A tryptophan on one of the target's helices is the landmark of this site, touched by the starting nanobody's framework, CDR2 and CDR3. The target is a tetratricopeptide repeat protein from Clostridium. None of these binders has been made or tested; structures and outcomes alike are computed.

Target sequence: MFDNYISIGRNFMTEKNYLKALKFFKKAYECKDGKEDIDLILDLAFLYDKIAHFDLAEKMYRRVLELDDTNAIAYYGLGIIYDDDEMYEEAIEYYKKAIENDNKYEKAYFFLANAYDELGNKKEAIKNYKEVLKLNPKDLWANANLGCIYDELEDTKLAL

Starting nanobody, our first reference: QVQLQESGGGLVQAGGSLRLSCAASGTVAFIDSMGWYRQAPGKEREFVATILGRRVKIYADSVKGRFTISRDNAKNTVYLQMNSLKPEDTAVYYCAVGLDFSEIADYWGQGTQVTVSS

Modelled complex:
Amino acid sequence: MFDNYISIGRNFMTEKNYLKALKFFKKAYECKDGKEDIDLILDLAFLYDKIAHFDLAEKMYRRVLELDDTNAIAYYGLGIIYDDDEMYEEAIEYYKKAIENDNKYEKAYFFLANAYDELGNKKEAIKNYKEVLKLNPKDLWANANLGCIYDELEDTKLAL
Amino acid sequence: QVQLQESGGGLVQAGGSLRLSCAASGTVAFIDSMGWYRQAPGKEREFVATILGRRVKIYADSVKGRFTISRDNAKNTVYLQMNSLKPEDTAVYYCAVGLDFSEIADYWGQGTQVTVSS
């Protein structure tokens, strides 16, 4: 039963049928070993975040870190939750931990850069958008934001 | 299973303004991005602006400072306020919705024509 619910839920995740994925992952979670399966807990945390159950999503990401304190996905997920609350300093620390545990985590670099930009730290924002572009040179959004930062800096320079 | 209803296009003189709207309905809880692309005659579709999640706004460099994107979360509606319009802004504008932070949209609107006359 557990393995079957996981397999069905994973298939729905691949199809982006998140409502059905959530249904089967909740069934798997109630099975004997479900509350200790890291990948299942990560999928539930992701899905709960998407339906705005933020407290439960945060609790589940933190449960993952109790089981595995090197989990980059859990750190990234906590970063997103705090970022959405405009708690940028906390979000930055979580994104950095995600990168420490996976230095190719493209999305962690992207949102780290954006959080630095929100705080006015253009130097760190540029640095981290460039890390996104090392991993994906054609990233539309990183290129757009980096261009906007450079234009802001050039405008400031011209105004002096 | 997201449906998109666009509105707000039309004809305007250069220097004028328009406000585009795109309302999403259906399975809206899973929307991670809402934004706008445009396609002028004989050109490829190009990025205009998007909101990632609830608040991260991204603009194409060509529209930054003239266009403002906003989102009404209660209505699942994204807006594009287009000011200081130029003839080169003439295009069909498409609403684009993503179910994750991917640049590949999962749903597209039918498009609304914006025509800026000199």
């Amino acid at each position: 039963m557990f393995d079957n619910y996981i397999s069905i839920g994973r298939n729905f995740m691949t199809e982006k049928n998140y409502l059905k994925a959530l249904k089967f992952f909740k069934k798997a979670y109630e099975c004997k070993d479900g509350k200790e399966d890291i990948d299942l807990i990560l999928d539930l945390a992701f899905l709960y975040d998407k339906i705005a159950h933020f407290d439960l999503a945060e609790k589940m990401y933190r449960r993952v870190l109790e089981l595995d304190d090197t989990n980059a996905i859990a750190y990234y997920g906590l970063g997103i939750i705090y970022d959405d609350d405009e708690m940028y300093e906390e979000a930055i620390e979580y994104y950095k931990k995600a990168i420490e545990n996976d230095n190719k985590y493209e999305k962690a670099y992207f949102f780290l850069a954006n959080a630095y930009d929100e705080l006015g730290n253009k130097k760190e924002a540029i640095k981290n958008y460039k890390e996104v572009l090392k991993l994906n040179p054609k990233d539309l959004w990183a290129n757009a934001n980096l261009g906007c930062i450079y234009d802001e800096l050039e405008d400031t320079k011209l105004a002096l | 299973q997201v449906q998109l209803q666009e509105s707000g296009g039309g004809l305007v003189q250069a220097g004028g303004s328009l406000r585009l709207s795109c309302a999403a309905s259906g399975t809206v809880a899973f929307i991670d991005s809402m934004g706008w692309y445009r396609q002028a005659p004989g050109k490829e579709r190009e990025f205009v602006a998007t909101i990632l999640g609830r608040r991260v706004k991204i603009y194409a460099d060509s529209v930054k400072g003239r266009f403002t994107i906003s989102r009404d979360n209660a209505k699942n509606t994204v807006y594009l306020q287009m000011n200081s319009l130029k003839p080169e802004d003439t295009a069909v504008y498409y609403c684009a919705v993503g179910l994750d932070f991917s640049e590949i949209a999962d749903y597209w609107g039918q498009g609304t024509q914006v025509t800026v006359s000199s």

Numbering runs sequentially along each chain, not by antibody convention.

## Ile58Val

The binder's Ile58, in CDR2, rests against the target's Phe110, Asn145 and that tryptophan, Trp141. Ile58Val is predicted to be binding-neutral, so the reference stays. Valine, a carbon shorter, loses Phe110 but keeps the others, suggesting that this contact is dispensable.

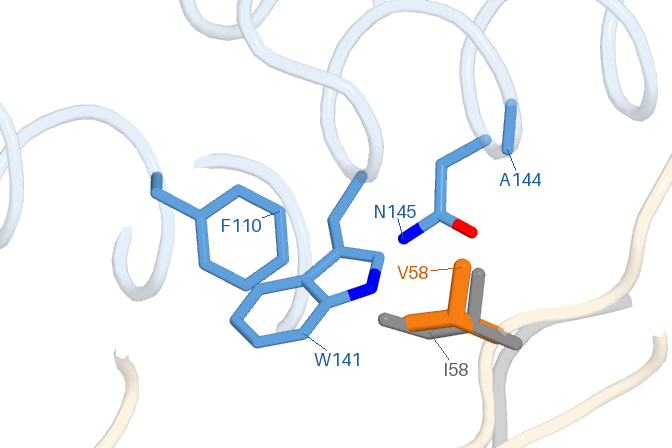
Ile58Val, with the old side chain gray, the new one orange, and target Phe110, Trp141 and Asn145 blue. Throughout, dashed lines are the polar contacts of just the one model drawn; the text follows the consensus of the predictions, so the two can differ.

## Phe30Met/Arg55Lys

In CDR1, Phe30 lies against target Tyr18, Leu19, Lys50 and Ile51; in CDR2, Arg55 forms salt bridges with target Asp83 and Glu118. In the modelled complex, Phe30Met/Arg55Lys is affinity-neutral and is not kept. Methionine preserves the ring's contacts and lysine pairs with target Glu86 instead, so similar chemistry seems to suffice.

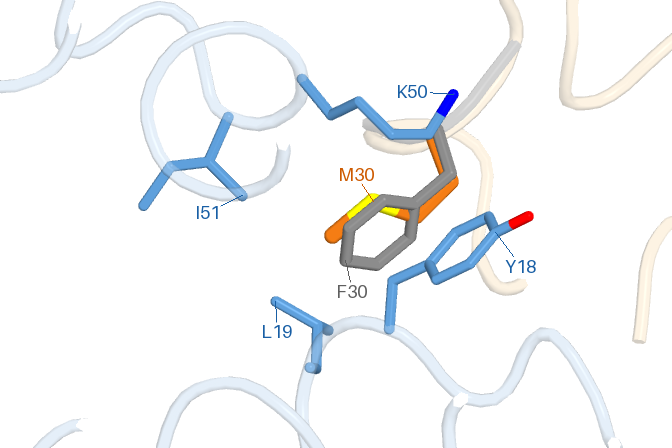
Phe30Met beside target Tyr18, Leu19, Lys50 and Ile51.

## Phe30Gln/Glu103Asp

This mutant makes Phe30 polar and shortens CDR3's Glu103, which touches target Asp139, Leu140 and Trp141 and hydrogen-bonds to the Leu140 backbone. The binder's predicted hold is essentially unchanged, and the reference stands. Gln30 contacts only target Lys50, Asp103 keeps the backbone bond, and binder Arg54 gains a salt bridge to target Asp85, perhaps offsetting the lost packing.

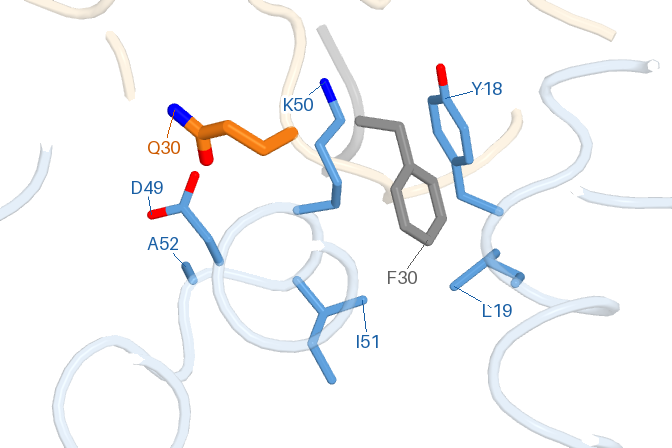
Phe30Gln beside target Tyr18, Leu19, Lys50 and Ile51.

## Ile58Gln/Glu103Pro

The binder's Ile58 and Glu103 both touch target Trp141. The computed verdict on Ile58Gln/Glu103Pro is strongly destabilizing for binding. No reliable pose emerges to inspect. Glutamine may suit the aromatic surface poorly, or proline may distort CDR3.

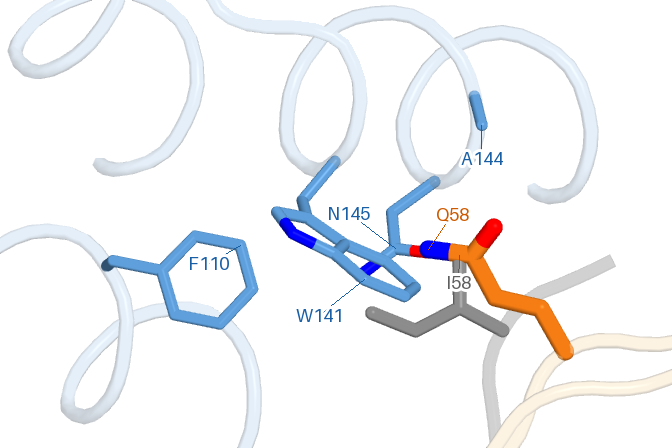
Ile58Gln with target Phe110, Trp141 and Asn145.

## Leu52Gln/Tyr59Pro

In CDR2, Leu52 nestles against target Phe110, Phe111 and Trp141, while Tyr59 only grazes target Ala144 and Cys148. Carrying Leu52Gln/Tyr59Pro, the binder is predicted to be severely impaired, and its placement is uncertain. Either an amide among aromatic rings or a proline constraining the backbone could be responsible.

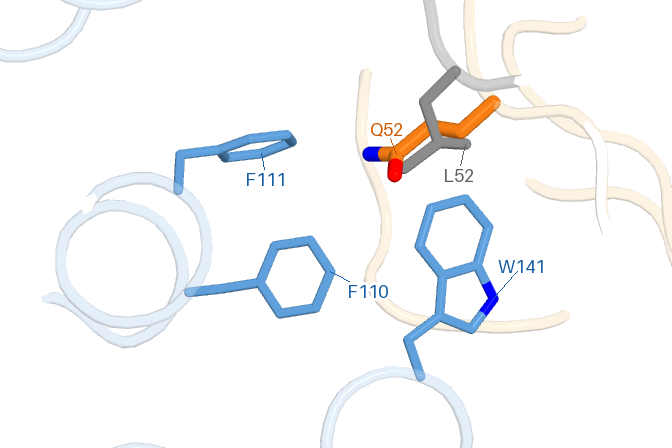
Leu52Gln with target Phe110, Phe111 and Trp141.

## Glu103Asn

The binder's Glu103 sits near target Asp139, a like charge. With Glu103Asn, the binder is expected to grip about as well as the reference, which stays. Asparagine removes the charge and retains the bond to target Leu140 and the contact with Trp141, so an acid appears unnecessary here.

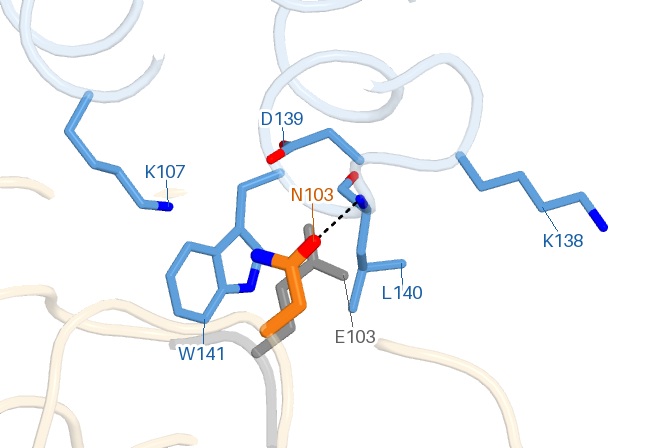
Glu103Asn beside target Asp139, Leu140 and Trp141.

## Phe30Ser/Ile58Met/Asp106Lys

The binder's Phe30 covers the target's Tyr18 patch, Ile58 meets target Trp141, and CDR3's Asp106 pairs with target Lys16. Phe30Ser/Ile58Met/Asp106Lys is a large predicted loss for binding, with no trustworthy pose. Serine would give up hydrophobic surface and lysine would face another positive charge, but the changes cannot be judged separately.

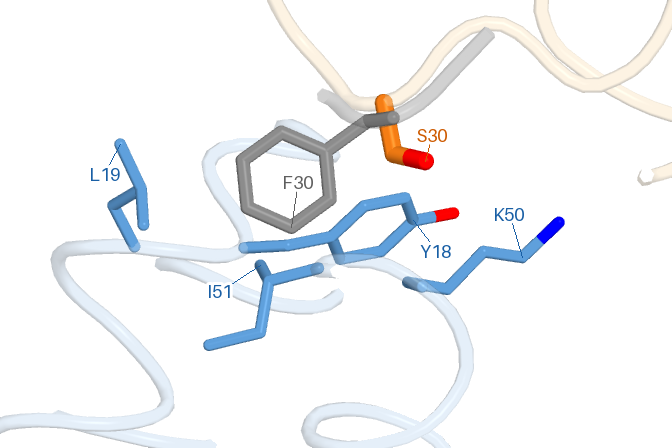
Phe30Ser with target Tyr18, Leu19, Lys50 and Ile51.

## Val56Ile/Glu103Asp

CDR2's Val56 touches target Phe111 and Asn114, while binder Glu103 lies along target Leu140 and Trp141. In the modelled complex, Val56Ile/Glu103Asp enhances affinity and becomes the reference.

Both residues keep those partners. Elsewhere, binder Ser33 reaches target Trp141, and binder Arg54 forms a salt bridge with target Asp84. Isoleucine may fill its space better, but although Glu103Asp appeared in an earlier neutral pair, neither change is tested alone.

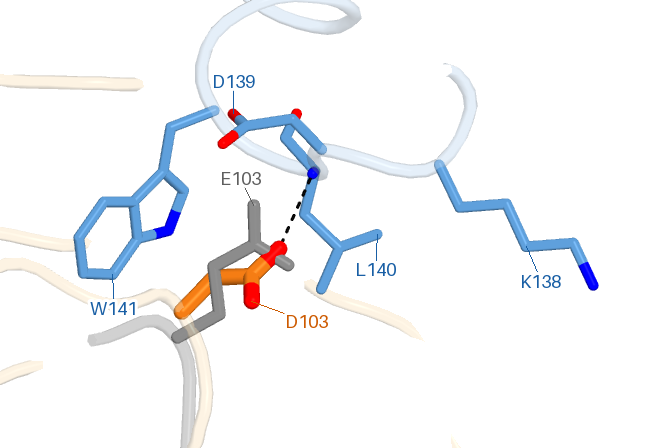
Glu103Asp beside target Asp139, Leu140 and Trp141.

## Gly53Arg

Gly53, in CDR2, has no lasting contact with the target. In the Gly53Arg mutant the predicted hold is stronger, and the change is carried forward.

Arginine forms salt bridges with target Asp49 and Asp84 and leans on Ile80. A long, positive side chain reaching acids that glycine cannot is the likely reason. CDR1 also resettles: Phe30 leaves target Tyr18, Leu19 and Ile51 and gains a bond between its backbone and that of Lys50, while binder Val28 and Ala29 take over Leu19 and Tyr18, respectively.

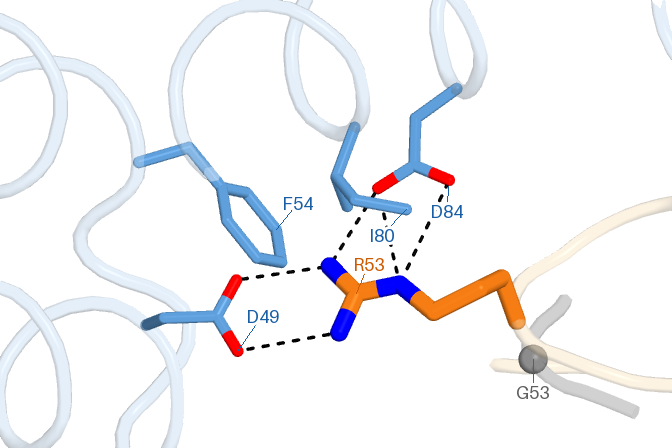
Gly53Arg among target Asp49, Phe54, Ile80 and Asp84.

## Thr50Arg/Asp100Ser

CDR2's Thr50 sits against target Trp141, and CDR3's Asp100 pairs with target Lys16. For Thr50Arg/Asp100Ser, the prediction is a marked destabilization of binding. Arg50 still touches the tryptophan, Ser100 merely brushes the lysine, and CDR1 reverts to its earlier contacts. The lost salt bridge, a bulky charge beside the indole ring, or both could account for it.

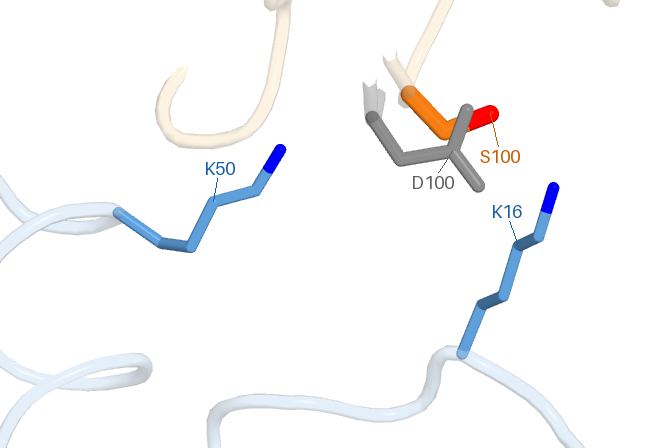
Asp100Ser near target Lys16 and Lys50.

## Ile58Val revisited

In the current reference, Ile58 still touches target Phe110, Trp141 and Asn145. Carrying Ile58Val, the binder is about unchanged in predicted binding, so isoleucine stays. Valine again gives up Phe110 at no apparent cost.

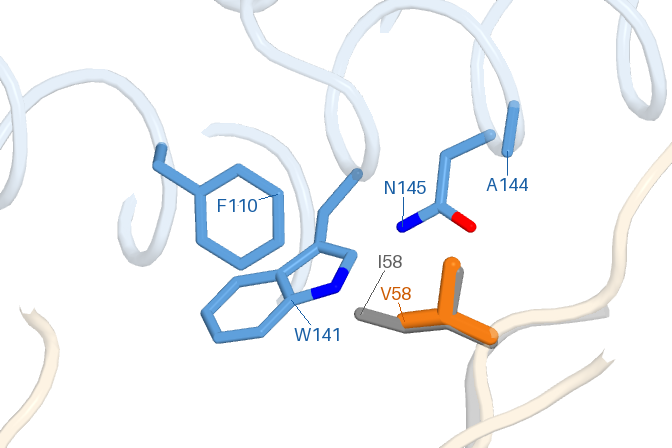
Ile58Val beside target Phe110, Trp141, Ala144 and Asn145.

## Ile58Met

Here the same isoleucine, on the target's Phe110, Trp141 and Asn145, gives way to a longer, unbranched side chain. With Ile58Met, the binder is predicted to grip worse. Methionine keeps all those partners, so its own contacts do not explain the result. Binder Arg53 shifts its packing from target Asp84 to Phe111, and binder Phe30 and Arg54 lose target Phe54. Perhaps a compact, branched residue seats the interface better.

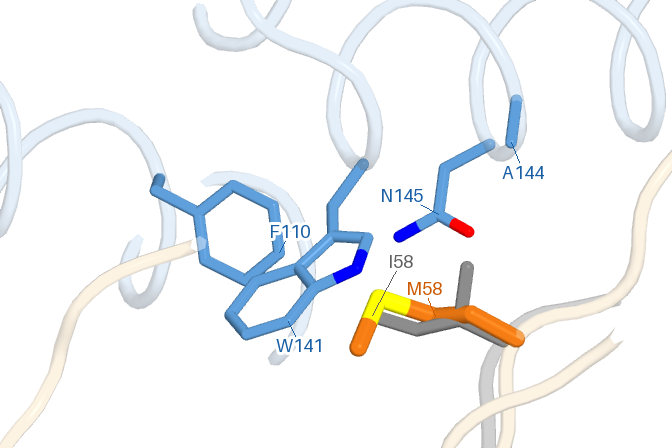
Ile58Met beside target Phe110, Trp141 and Asn145.

## Leu52Arg/Ile56Trp

The binder's Leu52 lies in the target's aromatic cluster, and Ile56 touches target Phe111 and Asn114. Leu52Arg/Ile56Trp is computed to be a heavy loss for binding, and the complex has no dependable arrangement. A buried charge at 52 or crowding at 56 is plausible.

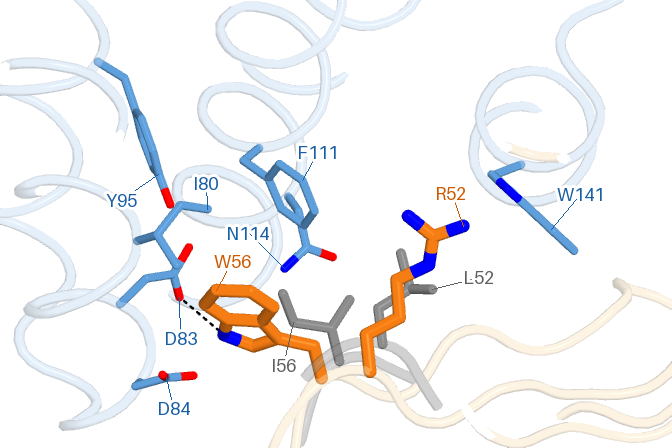
Leu52Arg/Ile56Trp with target Asp83, Asp84, Phe111, Asn114 and Trp141.

## Asp103Asn/Asp106Glu

In CDR3, Asp103 bonds to the target's Leu140 backbone and touches Trp141, close to the like-charged Asp139; binder Asp106 pairs with target Lys16. Asp103Asn/Asp106Glu enhances the modelled affinity and becomes the reference.

Asn103 has no steady partner, Glu106 keeps the salt bridge, and binder Ile104 now settles on Trp141. Less repulsion and a longer acid may together let the loop shift. Asparagine alone was neutral in the starting design, so charge removal may not be the whole explanation.

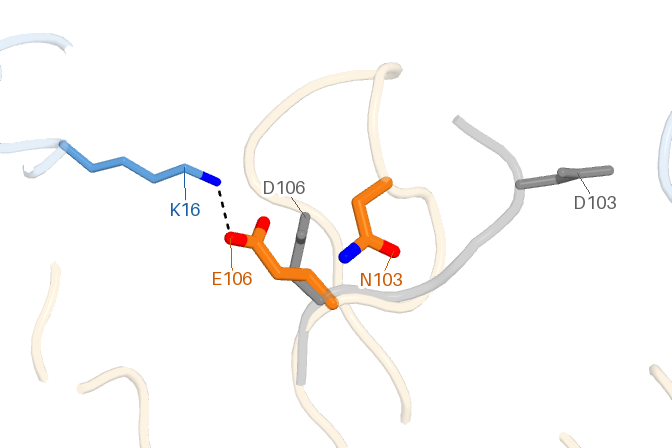
Asp103Asn/Asp106Glu with target Lys16, the old binder overlaid on the new pose.

## Val28Thr/Leu52Ile/Ile58Val

CDR1's Val28 touches target Leu19, while the binder's Leu52 and Ile58 share target Phe110 and Trp141. In the Val28Thr/Leu52Ile/Ile58Val mutant, the predicted hold is stronger, and all three changes are kept.

Thr28 only skims target Leu19 and Lys50, Ile52 retains the aromatic cluster, and Val58 again loses Phe110. These contacts offer no clear explanation. Isoleucine may fit the rings more snugly, but only Ile58Val has been tried alone, and it was neutral.

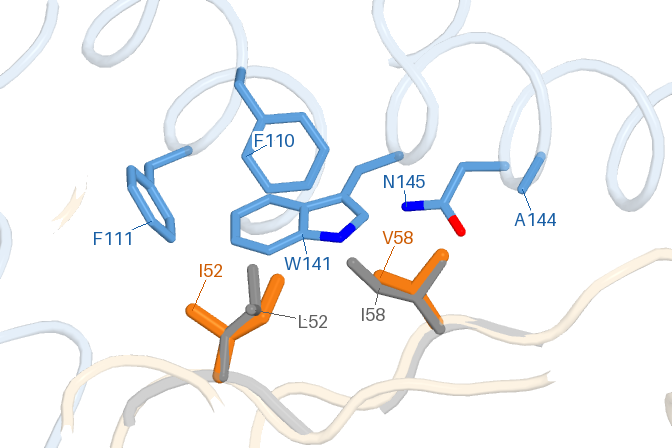
Leu52Ile/Ile58Val against target Phe110, Phe111, Trp141 and Asn145.

## What the target asks of a binder

That last mutant is the best overall, predicted to bind far better than the start. It carries Val28Thr/Leu52Ile/Gly53Arg/Val56Ile/Ile58Val/Glu103Asn/Asp106Glu.

Final sequence: QVQLQESGGGLVQAGGSLRLSCAASGTTAFIDSMGWYRQAPGKEREFVATIIRRRIKVYADSVKGRFTISRDNAKNTVYLQMNSLKPEDTAVYYCAVGLDFSNIAEYWGQGTQVTVSS

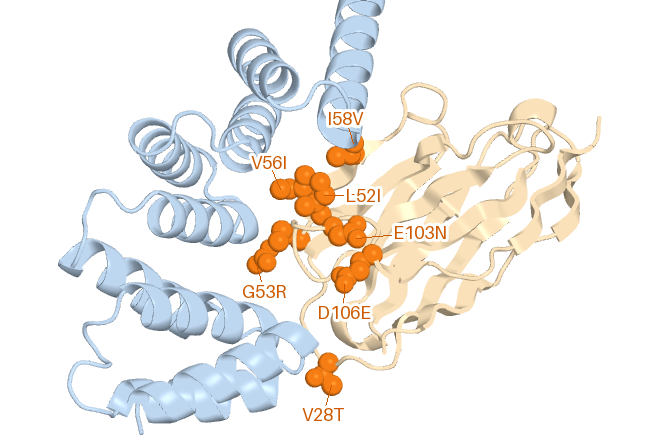
The final complex, with the target pale blue, the binder pale orange and the changed side chains as orange spheres.

The predictions favor compact, branched hydrophobic residues at binder positions 52, 56 and 58, covering the target's Phe110, Phe111 and Trp141. The binder's Ser33, Phe47, Thr50, Phe101 and Ile104 also gather around the tryptophan.

Beside this core, they favor complementary charge. Arginine at binder position 53, reaching target Asp49 and Asp84, is the only gain traced to a single change, and basic residues at 54 and 55 meet target Asp85 and Glu86. Acids at binder positions 32 and 106 answer target Lys50 and Lys16. Binder positions 30 and 103 appear more tolerant, accepting methionine or glutamine, and aspartate or asparagine, respectively.

The predictions disfavor methionine at binder position 58. From combined changes only, they also caution against polar or bulky residues in the core, prolines at 59 or 103, serine at 30, and removing or reversing the binder's charges that face target Lys16.